Biochemist: The site on the addiction module toxin RelE is mostly helical, with a strand alongside, and it mixes greasy side chains with charged ones. How does a nanobody cover the first kind without paying too much to strip water from the second?

The target sequence is: MSYSLRTIPSFDRDAKRLAKRYRSLRDDLSRLARELQQDPLQGTDLGGGIRKIRLSIASKQSGKRSGARVIVHVELLAQPDGGTVCFLALYDKSDRSTISDNAIRQLLIEAGII

The starting nanobody is: QLQLVETGGGLVKPGGSLRLSCVVSGFPLLLLVMAWVRQAPGKELEWVSSINGVNWDTYYEDSVKGRFTISTDNAKNTLYLQMSSLKPEDTAVYYCARVGGNDPRGPFDHWGQGTQVTVSS

Predicted structure:
């Protein structure tokens, strides 16, 4: 495993809230976390090391567009197989269609990245 | 890259208390189900307690209920076991471990090095 993963309090709260709604959520997030340890540059590049990643939620009903999003910050070190992925936010698309630049900035401050 | 390091063991008299810690590195504790498992001298491994990192559901072996409390501190990525009303039969090496499947009682796929707890007069 090349990349270290961490979360921040805001992400923790998001995860706890969604876990009440979707009982598969921990397993879904753990699967994504393991994928990110192998390849952290997934999803849509929002600039500044920020990535927006689709999360498929197994316990969400089939036939609907599945729609949680995870916002992460990726710091790559110069050495091969090095870096950190910080989970910043998690939201259901049914609750929120996008996340503002200001909200992301506040999460980066909470993470100590900026 | 997941690493688990236990501390906090020691010698304590019957009726005493100890708090064990397990620092988790490389993976967020939030996304894990973690356990404490113990092995008394000459005995098989015995599951003690588990906690789900996301929702804090807790599970306890019957002989420790009311005496032991499992908890986490996500900011420190650390798992705890608060042990109270300790008895000589609690003497064991205590391991923190990651639960590998859906059952909080095991099986376990990652282990720390263990920390010795001795309850003796």
């Amino acid at each position: 495993m090349s990349y270290s993963l961490r979360t921040i309090p805001s992400f923790d709260r998001d995860a706890k809230r969604l876990a009440k709604r979707y009982r598969s959520l921990r397993d879904d997030l753990s699967r994504l976390a393991r994928e990110l340890q192998q390849d952290p540059l997934q999803g849509t590049d929002l600039g500044g090391g920020i990535r927006k990643i689709r999360l498929s939620i197994a316990s969400k009903q089939s036939g609907k567009r599945s729609g949680a999003r995870v916002i992460v910050h990726v710091e790559l070190l110069a050495q091969p197989d090095g870096g950190t992925v910080c989970f910043l936010a998690l939201y259901d698309k049914s609750d929120r269609s996008t996340i503002s630049d200001n909200a992301i900035r506040q999460l980066l401050i909470e993470a100590g990245i900026i | 890259q997941l690493q688990l390091v236990e501390t906090g063991g020691g010698l304590v008299k019957p009726g005493g208390s100890l708090r064990l810690s397990c620092v988790v590195s490389g993976f967020p504790l939030l996304l894990l189900v973690m356990a404490w498992v113990r092995q008394a001298p000459g005995k098989e491994l015995e599951w003690v307690s588990s906690i789900n990192g996301v929702n804090w559901d807790t599970y306890y072996e019957d002989s420790v209920k009311g005496r032991f409390t499992i908890s986490t501190d996500n900011a420190k990525n650390t798992l705890y076991l608060q042990m109270s009303s300790l008895k000589p039969e609690d003497t064991a090496v205590y391991y923190c471990a990651r639960v590998g499947g859906n059952d909080p009682r095991g099986p376990f796929d990652h282990w720390g090095q263990g920390t010795q707890v001795t309850v003796s007069s």

Structural biologist: The structures and binding effects, however plausible, are computed rather than measured. Numbering runs sequentially along each chain, with no antibody scheme, and every mutation is in the binder. At the start, CDR1 residues F27, P28, L30 and L31 lie across the target's strand and helices, while V54 and W56 of CDR2 meet target K16. This design is our first running best.

Biochemist: Is the binder weaker or stronger with V54A?

Structural biologist: Weaker, by prediction. In CDR2, V54 rests against target K16 and R26, whose long side chains offer hydrocarbon as well as charge. Alanine probably covers too little of them, though the variant has no reliable pose to confirm that.

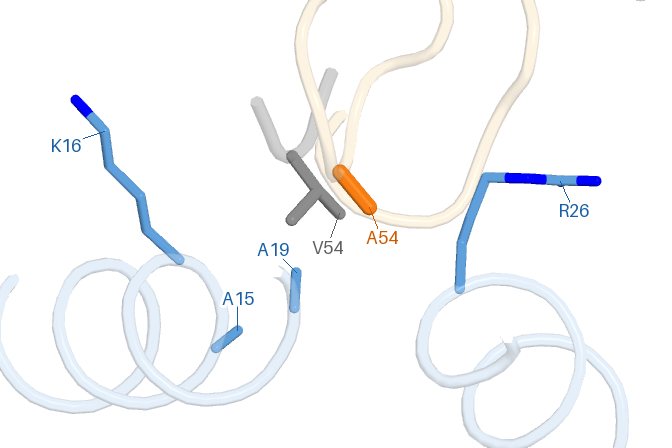
V54A is shown with the old side chain in gray, the new one in orange, and target A15, K16, A19 and R26 in blue. In every panel, a dashed line is a polar contact in that particular model; the text follows the consensus of the predictions, so the two can differ.

Biochemist: Describe the change in predicted affinity from F27T.

Structural biologist: It falls sharply. The CDR1 phenylalanine spans target L5 on the strand and A33, R34 and Q37 on a helix. Threonine is presumably too short and polar to bridge them, and no dependable binding mode emerges.

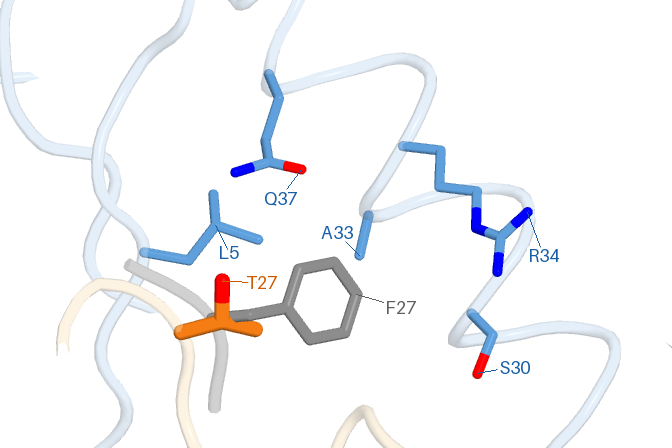
F27T is shown with target L5, A33, R34 and Q37.

Biochemist: Is V54K good or bad for binding?

Structural biologist: Very bad, in the predictions. The variant cannot be placed with confidence, but lysine would bring a positive charge to where valine touches target K16 and R26, so repulsion is a reasonable inference.

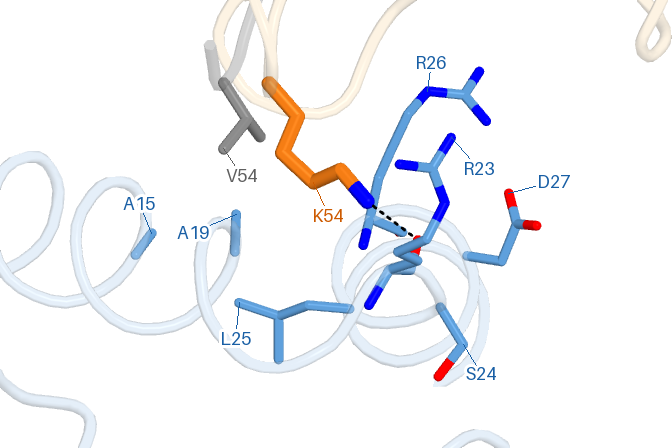
V54K is shown with target A19, R23, R26 and D27.

Biochemist: Predict the consequence of V54D for target engagement.

Structural biologist: Probably weaker engagement, with the geometry unresolved. Aspartate might seem to suit target K16 and R26, but a carboxylate is costly to dehydrate unless it pairs well. Valine's nonpolar contact seems to be worth more here.

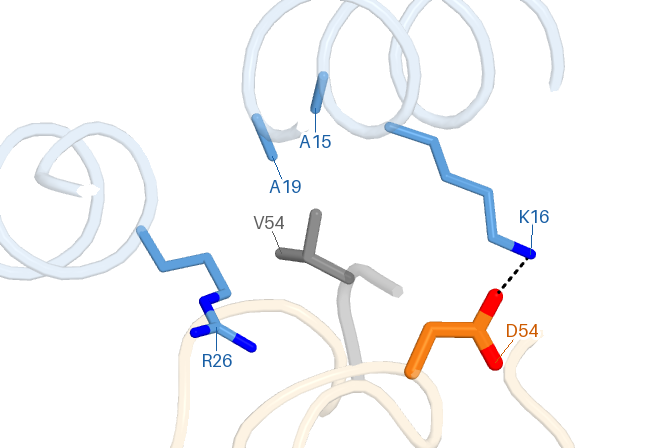
V54D is shown with target A15, K16, A19 and R26.

Biochemist: I need a binder at least as good as the running best. Does L30A clear that bar?

Structural biologist: No, it is predicted to fall short. L30 in CDR1 leans on target F11 and D12. In this sequence, trimming it may remove contact that nothing else makes up for, although there is no trustworthy pose to inspect.

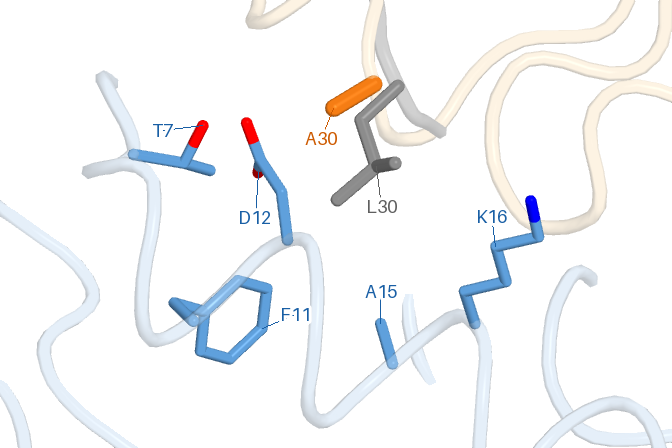
L30A is shown with target T7, F11, D12 and A15.

Biochemist: And with L30W, weaker or stronger?

Structural biologist: Much weaker in the calculation, with no settled placement. Tryptophan keeps the position hydrophobic, but its rigid indole is probably too bulky for the space leucine occupies beside target F11 and D12.

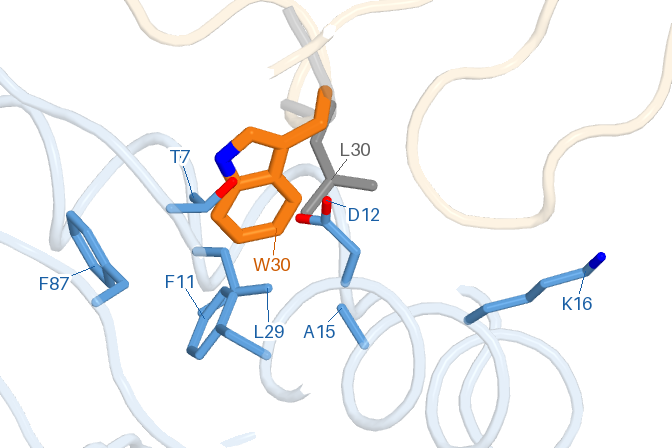
L30W is shown with target F11, D12, L29 and F87.

Biochemist: What happens to predicted affinity with L31G?

Structural biologist: It drops steeply. Binder L31 touches target L29, and its backbone hydrogen-bonds to target R26 and S30. Glycine removes the side chain and may loosen CDR1 enough to disturb those bonds too. No clear complex emerges.

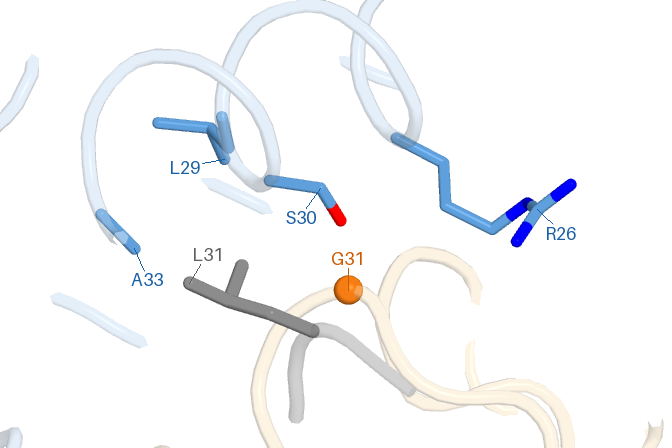
L31G is shown with target R26, L29, S30 and A33.

Biochemist: Good or bad for binding: P28S?

Structural biologist: Predicted to be very bad. Binder P28 sits against L5 and T7 on the target's strand. Proline offers a nonpolar ring and restricts the backbone, and serine likely forfeits both benefits. Where the variant would sit is uncertain.

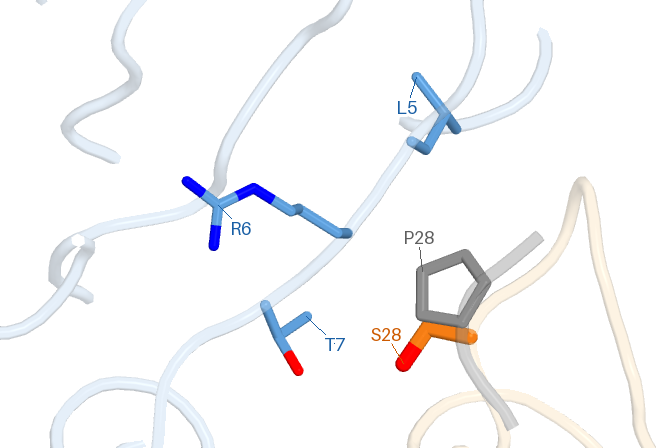
P28S is laid onto the earlier design's pose, with target L5, R6 and T7.

Biochemist: What would P28A do to target engagement?

Structural biologist: Probably weaken it greatly, again without a reliable pose. Alanine is nonpolar, so serine's hydroxyl is unlikely to be the whole problem. The ring itself seems to matter, for its fit against the target strand or its hold on CDR1.

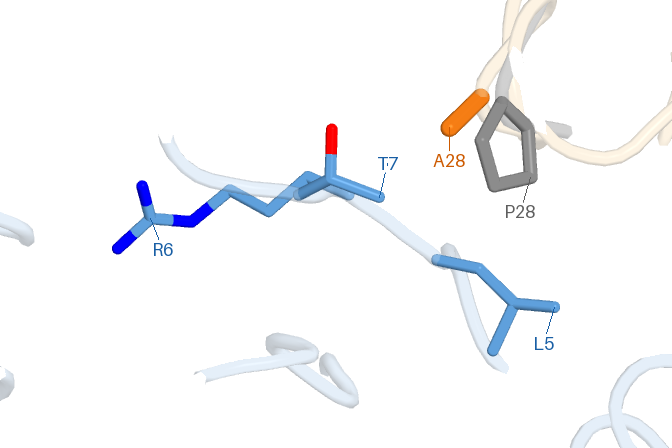
P28A is shown with target L5, R6 and T7.

Biochemist: Is the L30Y variant at least as good as the running best?

Structural biologist: No, its predicted binding falls far short, and its placement is unclear. Like tryptophan, tyrosine probably crowds leucine's spot beside target F11 and D12. The starting design remains the running best.

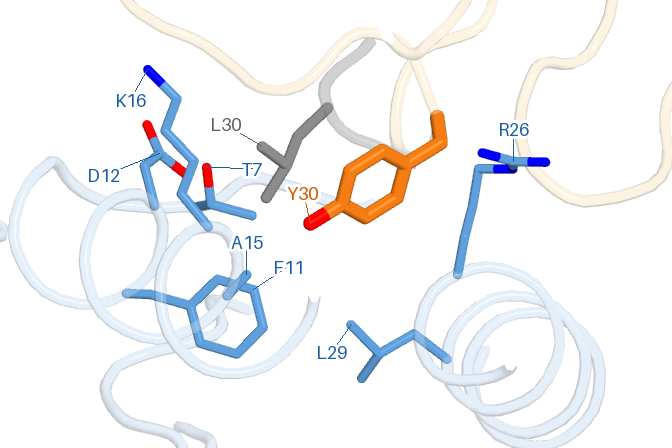
L30Y is shown with target T7, F11, D12 and K16.

Biochemist: Weaker or stronger: the binder with N52D?

Structural biologist: Stronger, by prediction. In CDR2, N52 only grazes target R26, whereas D52 lies against it and forms a salt bridge. Aspartate is nearly the same shape as asparagine, so charge is the likely cause. Binder V54 also gains contact with target A15 and A19. N52D is carried forward in the new running best.

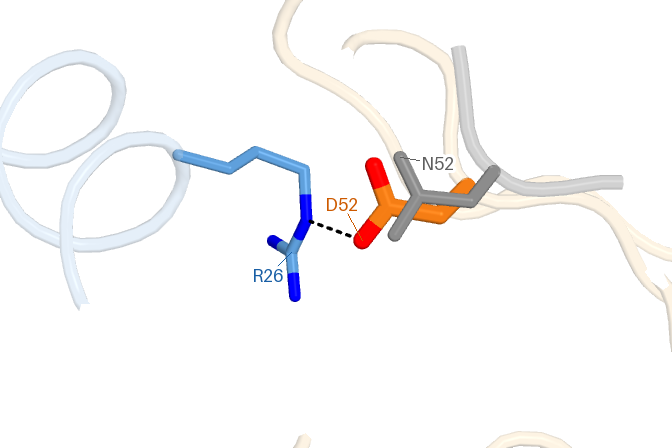
N52D is shown with target R26.

Biochemist: On that background, describe the change in predicted affinity from P28T.

Structural biologist: It falls a long way. Binder P28 now lies along target L5, R6 and T7, and the threonine variant finds no convincing arrangement. Threonine is close to proline in size, which again suggests that the ring's shape and rigidity are what count.

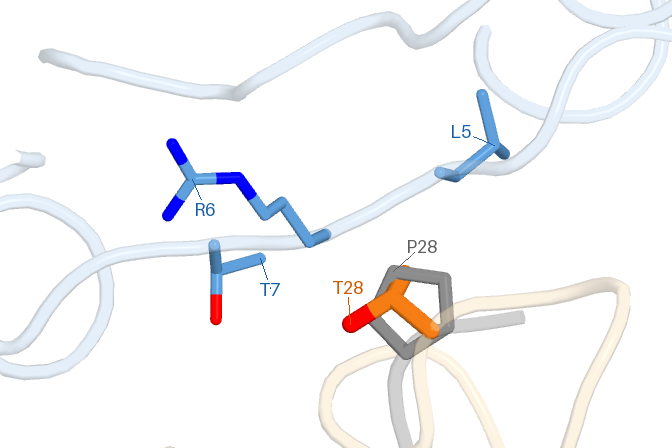
P28T is shown with target L5, R6 and T7.

Biochemist: Is L31Y good or bad for binding?

Structural biologist: Very bad, as modelled. The leucine contacts target L29, with a backbone hydrogen bond to target S30. With tyrosine the binder adopts a different pose, and Y31 meets target I50, D101, I104 and L108. I infer that the larger ring fits the original site poorly, and that contacts elsewhere are no substitute.

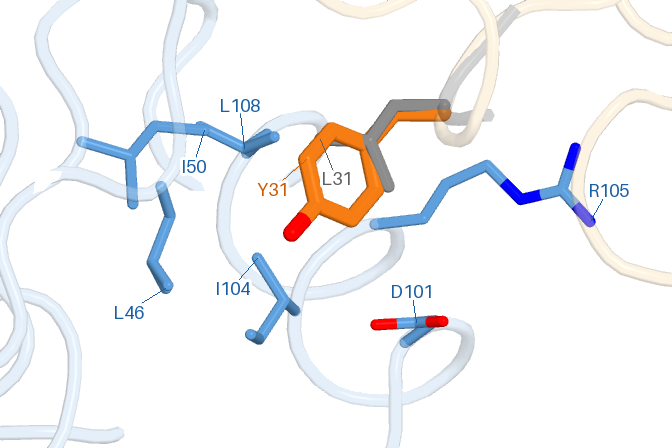
L31Y is shown with the old binder laid onto the new pose, near target I50, D101, I104 and L108.

Biochemist: Predict the consequence of V33M for engagement.

Structural biologist: Probably stronger engagement. V33 in CDR1 rests against target R26, while the longer, more flexible methionine only brushes it, so the contacts do not explain the gain. V33M joins N52D in the running best.

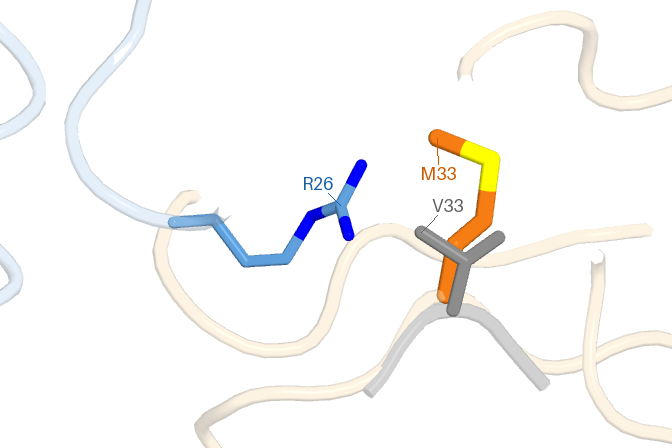
V33M is shown with target R26.

Biochemist: With that as the bar, does D52Y clear it?

Structural biologist: No, it is predicted to miss by a wide margin. Tyrosine gives up the salt bridge between binder D52 and target R26 and adds considerable bulk. Aromatic rings can stack on arginine, but no credible pose supports that here.

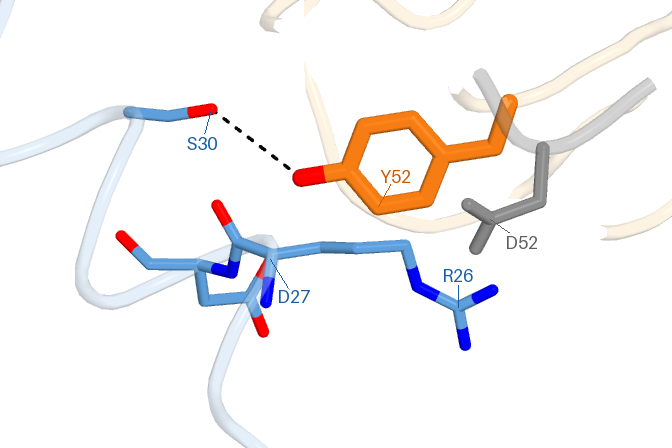
D52Y is shown with target R26, D27 and S30.

Biochemist: Does N55S make the binder weaker or stronger?

Structural biologist: Stronger, in the predictions. N55 in CDR2 has no consistent target contact, and serine just reaches target K16. Elsewhere, binder F27 gains contact with target S30, while binder P28 loses target R6. The smaller residue may let the loops settle differently, but these shifts give no clear cause. N55S is kept in the running best.

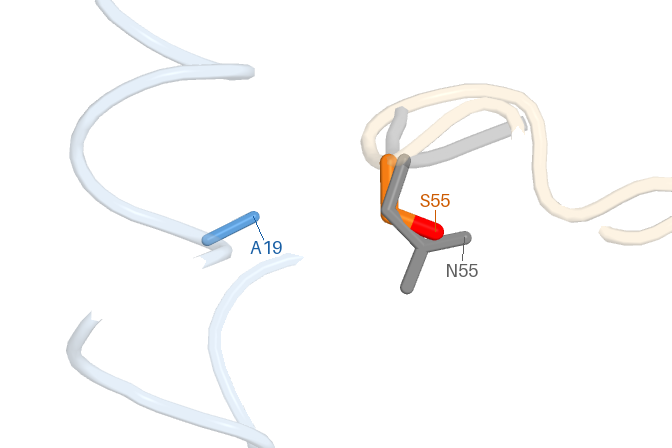
N55S is shown with target A19.

Biochemist: How does predicted affinity change with L30A, now that N52D, V33M and N55S are present?

Structural biologist: It rises. Leucine's contacts with target F11 and D12 give way to alanine's with target T7. Meanwhile binder L31 picks up target F11, and binder W56 picks up target D12. Binder V54 does lose target A19, and N102 in CDR3 loses a hydrogen bond to target D27.

The same mutation lowers predicted binding in the starting design. Here other side chains seem able to take over leucine's partners, though which earlier mutation permits that is unresolved. L30A enters the running best.

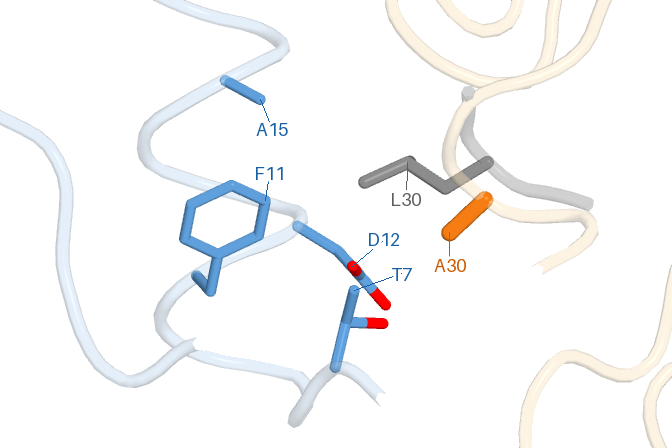
L30A is shown with target T7, F11, D12 and A15.

Biochemist: Good or bad for binding: F27R?

Structural biologist: Bad, by prediction. The phenylalanine contacts target L5, S30, A33, R34 and Q37, whereas arginine merely skims R34 and Q37. Binder P28 gains target R6 and T7, and binder L31 gains target F87 but loses its backbone hydrogen bond to target S30. Lost ring packing and a positive charge near target R34 probably outweigh the additions.

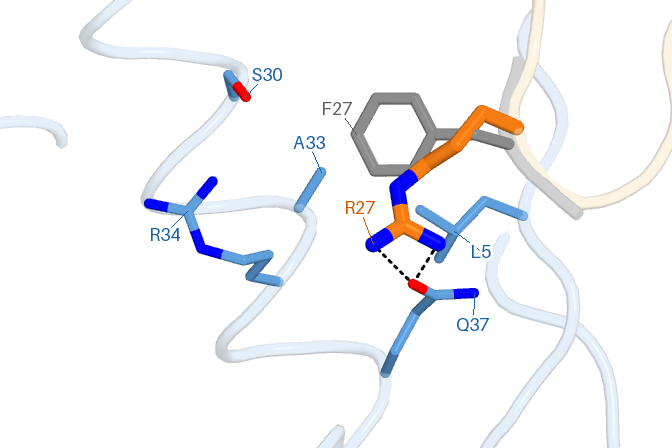
F27R is shown with target L5, S30, A33, R34 and Q37.

Biochemist: What do you predict for target engagement with D52F?

Structural biologist: Probably much weaker engagement, with no well-defined complex. Phenylalanine cannot replace the salt bridge to target R26. Since tyrosine also fares badly, the likely trouble is lost charge, added bulk or both, rather than tyrosine's hydroxyl.

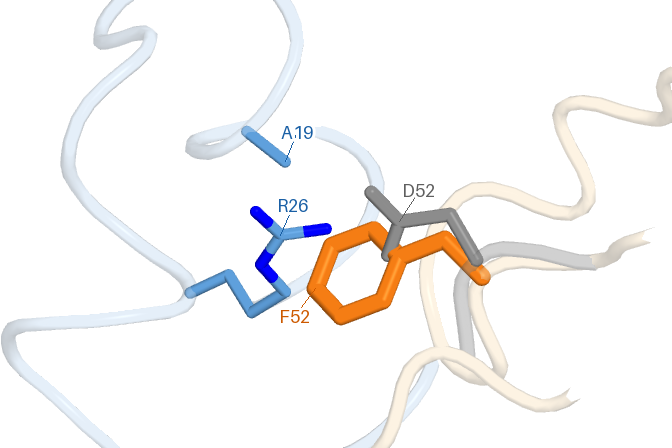
D52F is shown with target A19 and R26.

Biochemist: Which design is best overall?

Structural biologist: The one carrying L30A, V33M, N52D and N55S. It is predicted to bind far better than the start, and its interface is modelled with confidence.

Its sequence is: QLQLVETGGGLVKPGGSLRLSCVVSGFPLALLMMAWVRQAPGKELEWVSSIDGVSWDTYYEDSVKGRFTISTDNAKNTLYLQMSSLKPEDTAVYYCARVGGNDPRGPFDHWGQGTQVTVSS

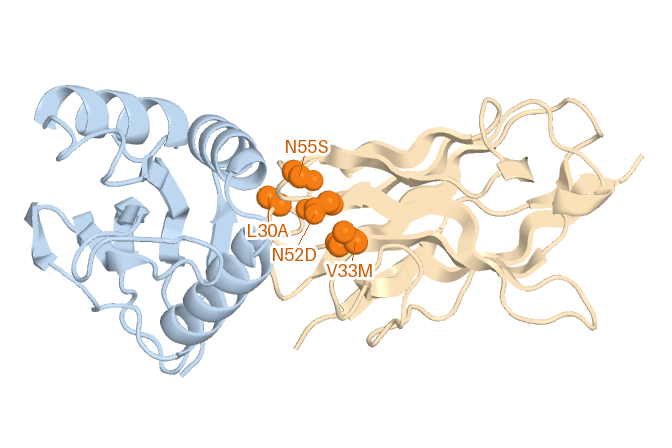
The whole final complex is shown with the target in pale blue, the binder in pale orange and the side chains that differ from the start as orange spheres.

Biochemist: So what does this target want from a binder?

Structural biologist: The predictions favor a closely fitted, nonpolar CDR1. That means an aromatic F27 between target L5 and the helix bearing A33, a proline at 28 against the strand, and a leucine at 31 against target F11 and L29. Backbone hydrogen bonds run from binder G26 to target Q37 and from binder L31 to target S30.

They also favor surrounding target R26. On the binder, D52 supplies a short acidic partner, M33 and V54 supply nonpolar contact, and G101 and N102 of CDR3 add hydrogen bonds. Serine is preferred to asparagine at binder position 55, while alanine at 30 is favored only in the later background.

In the binder, the predictions argue against aromatic bulk at 30, 31 or 52, glycine at 31, threonine or arginine at 27, and replacing P28. They also disfavor shrinking V54 or giving it either charge. Being near a basic residue is not enough to justify an acid: aspartate is predicted to help at 52 and hurt at 54, though both positions face target R26.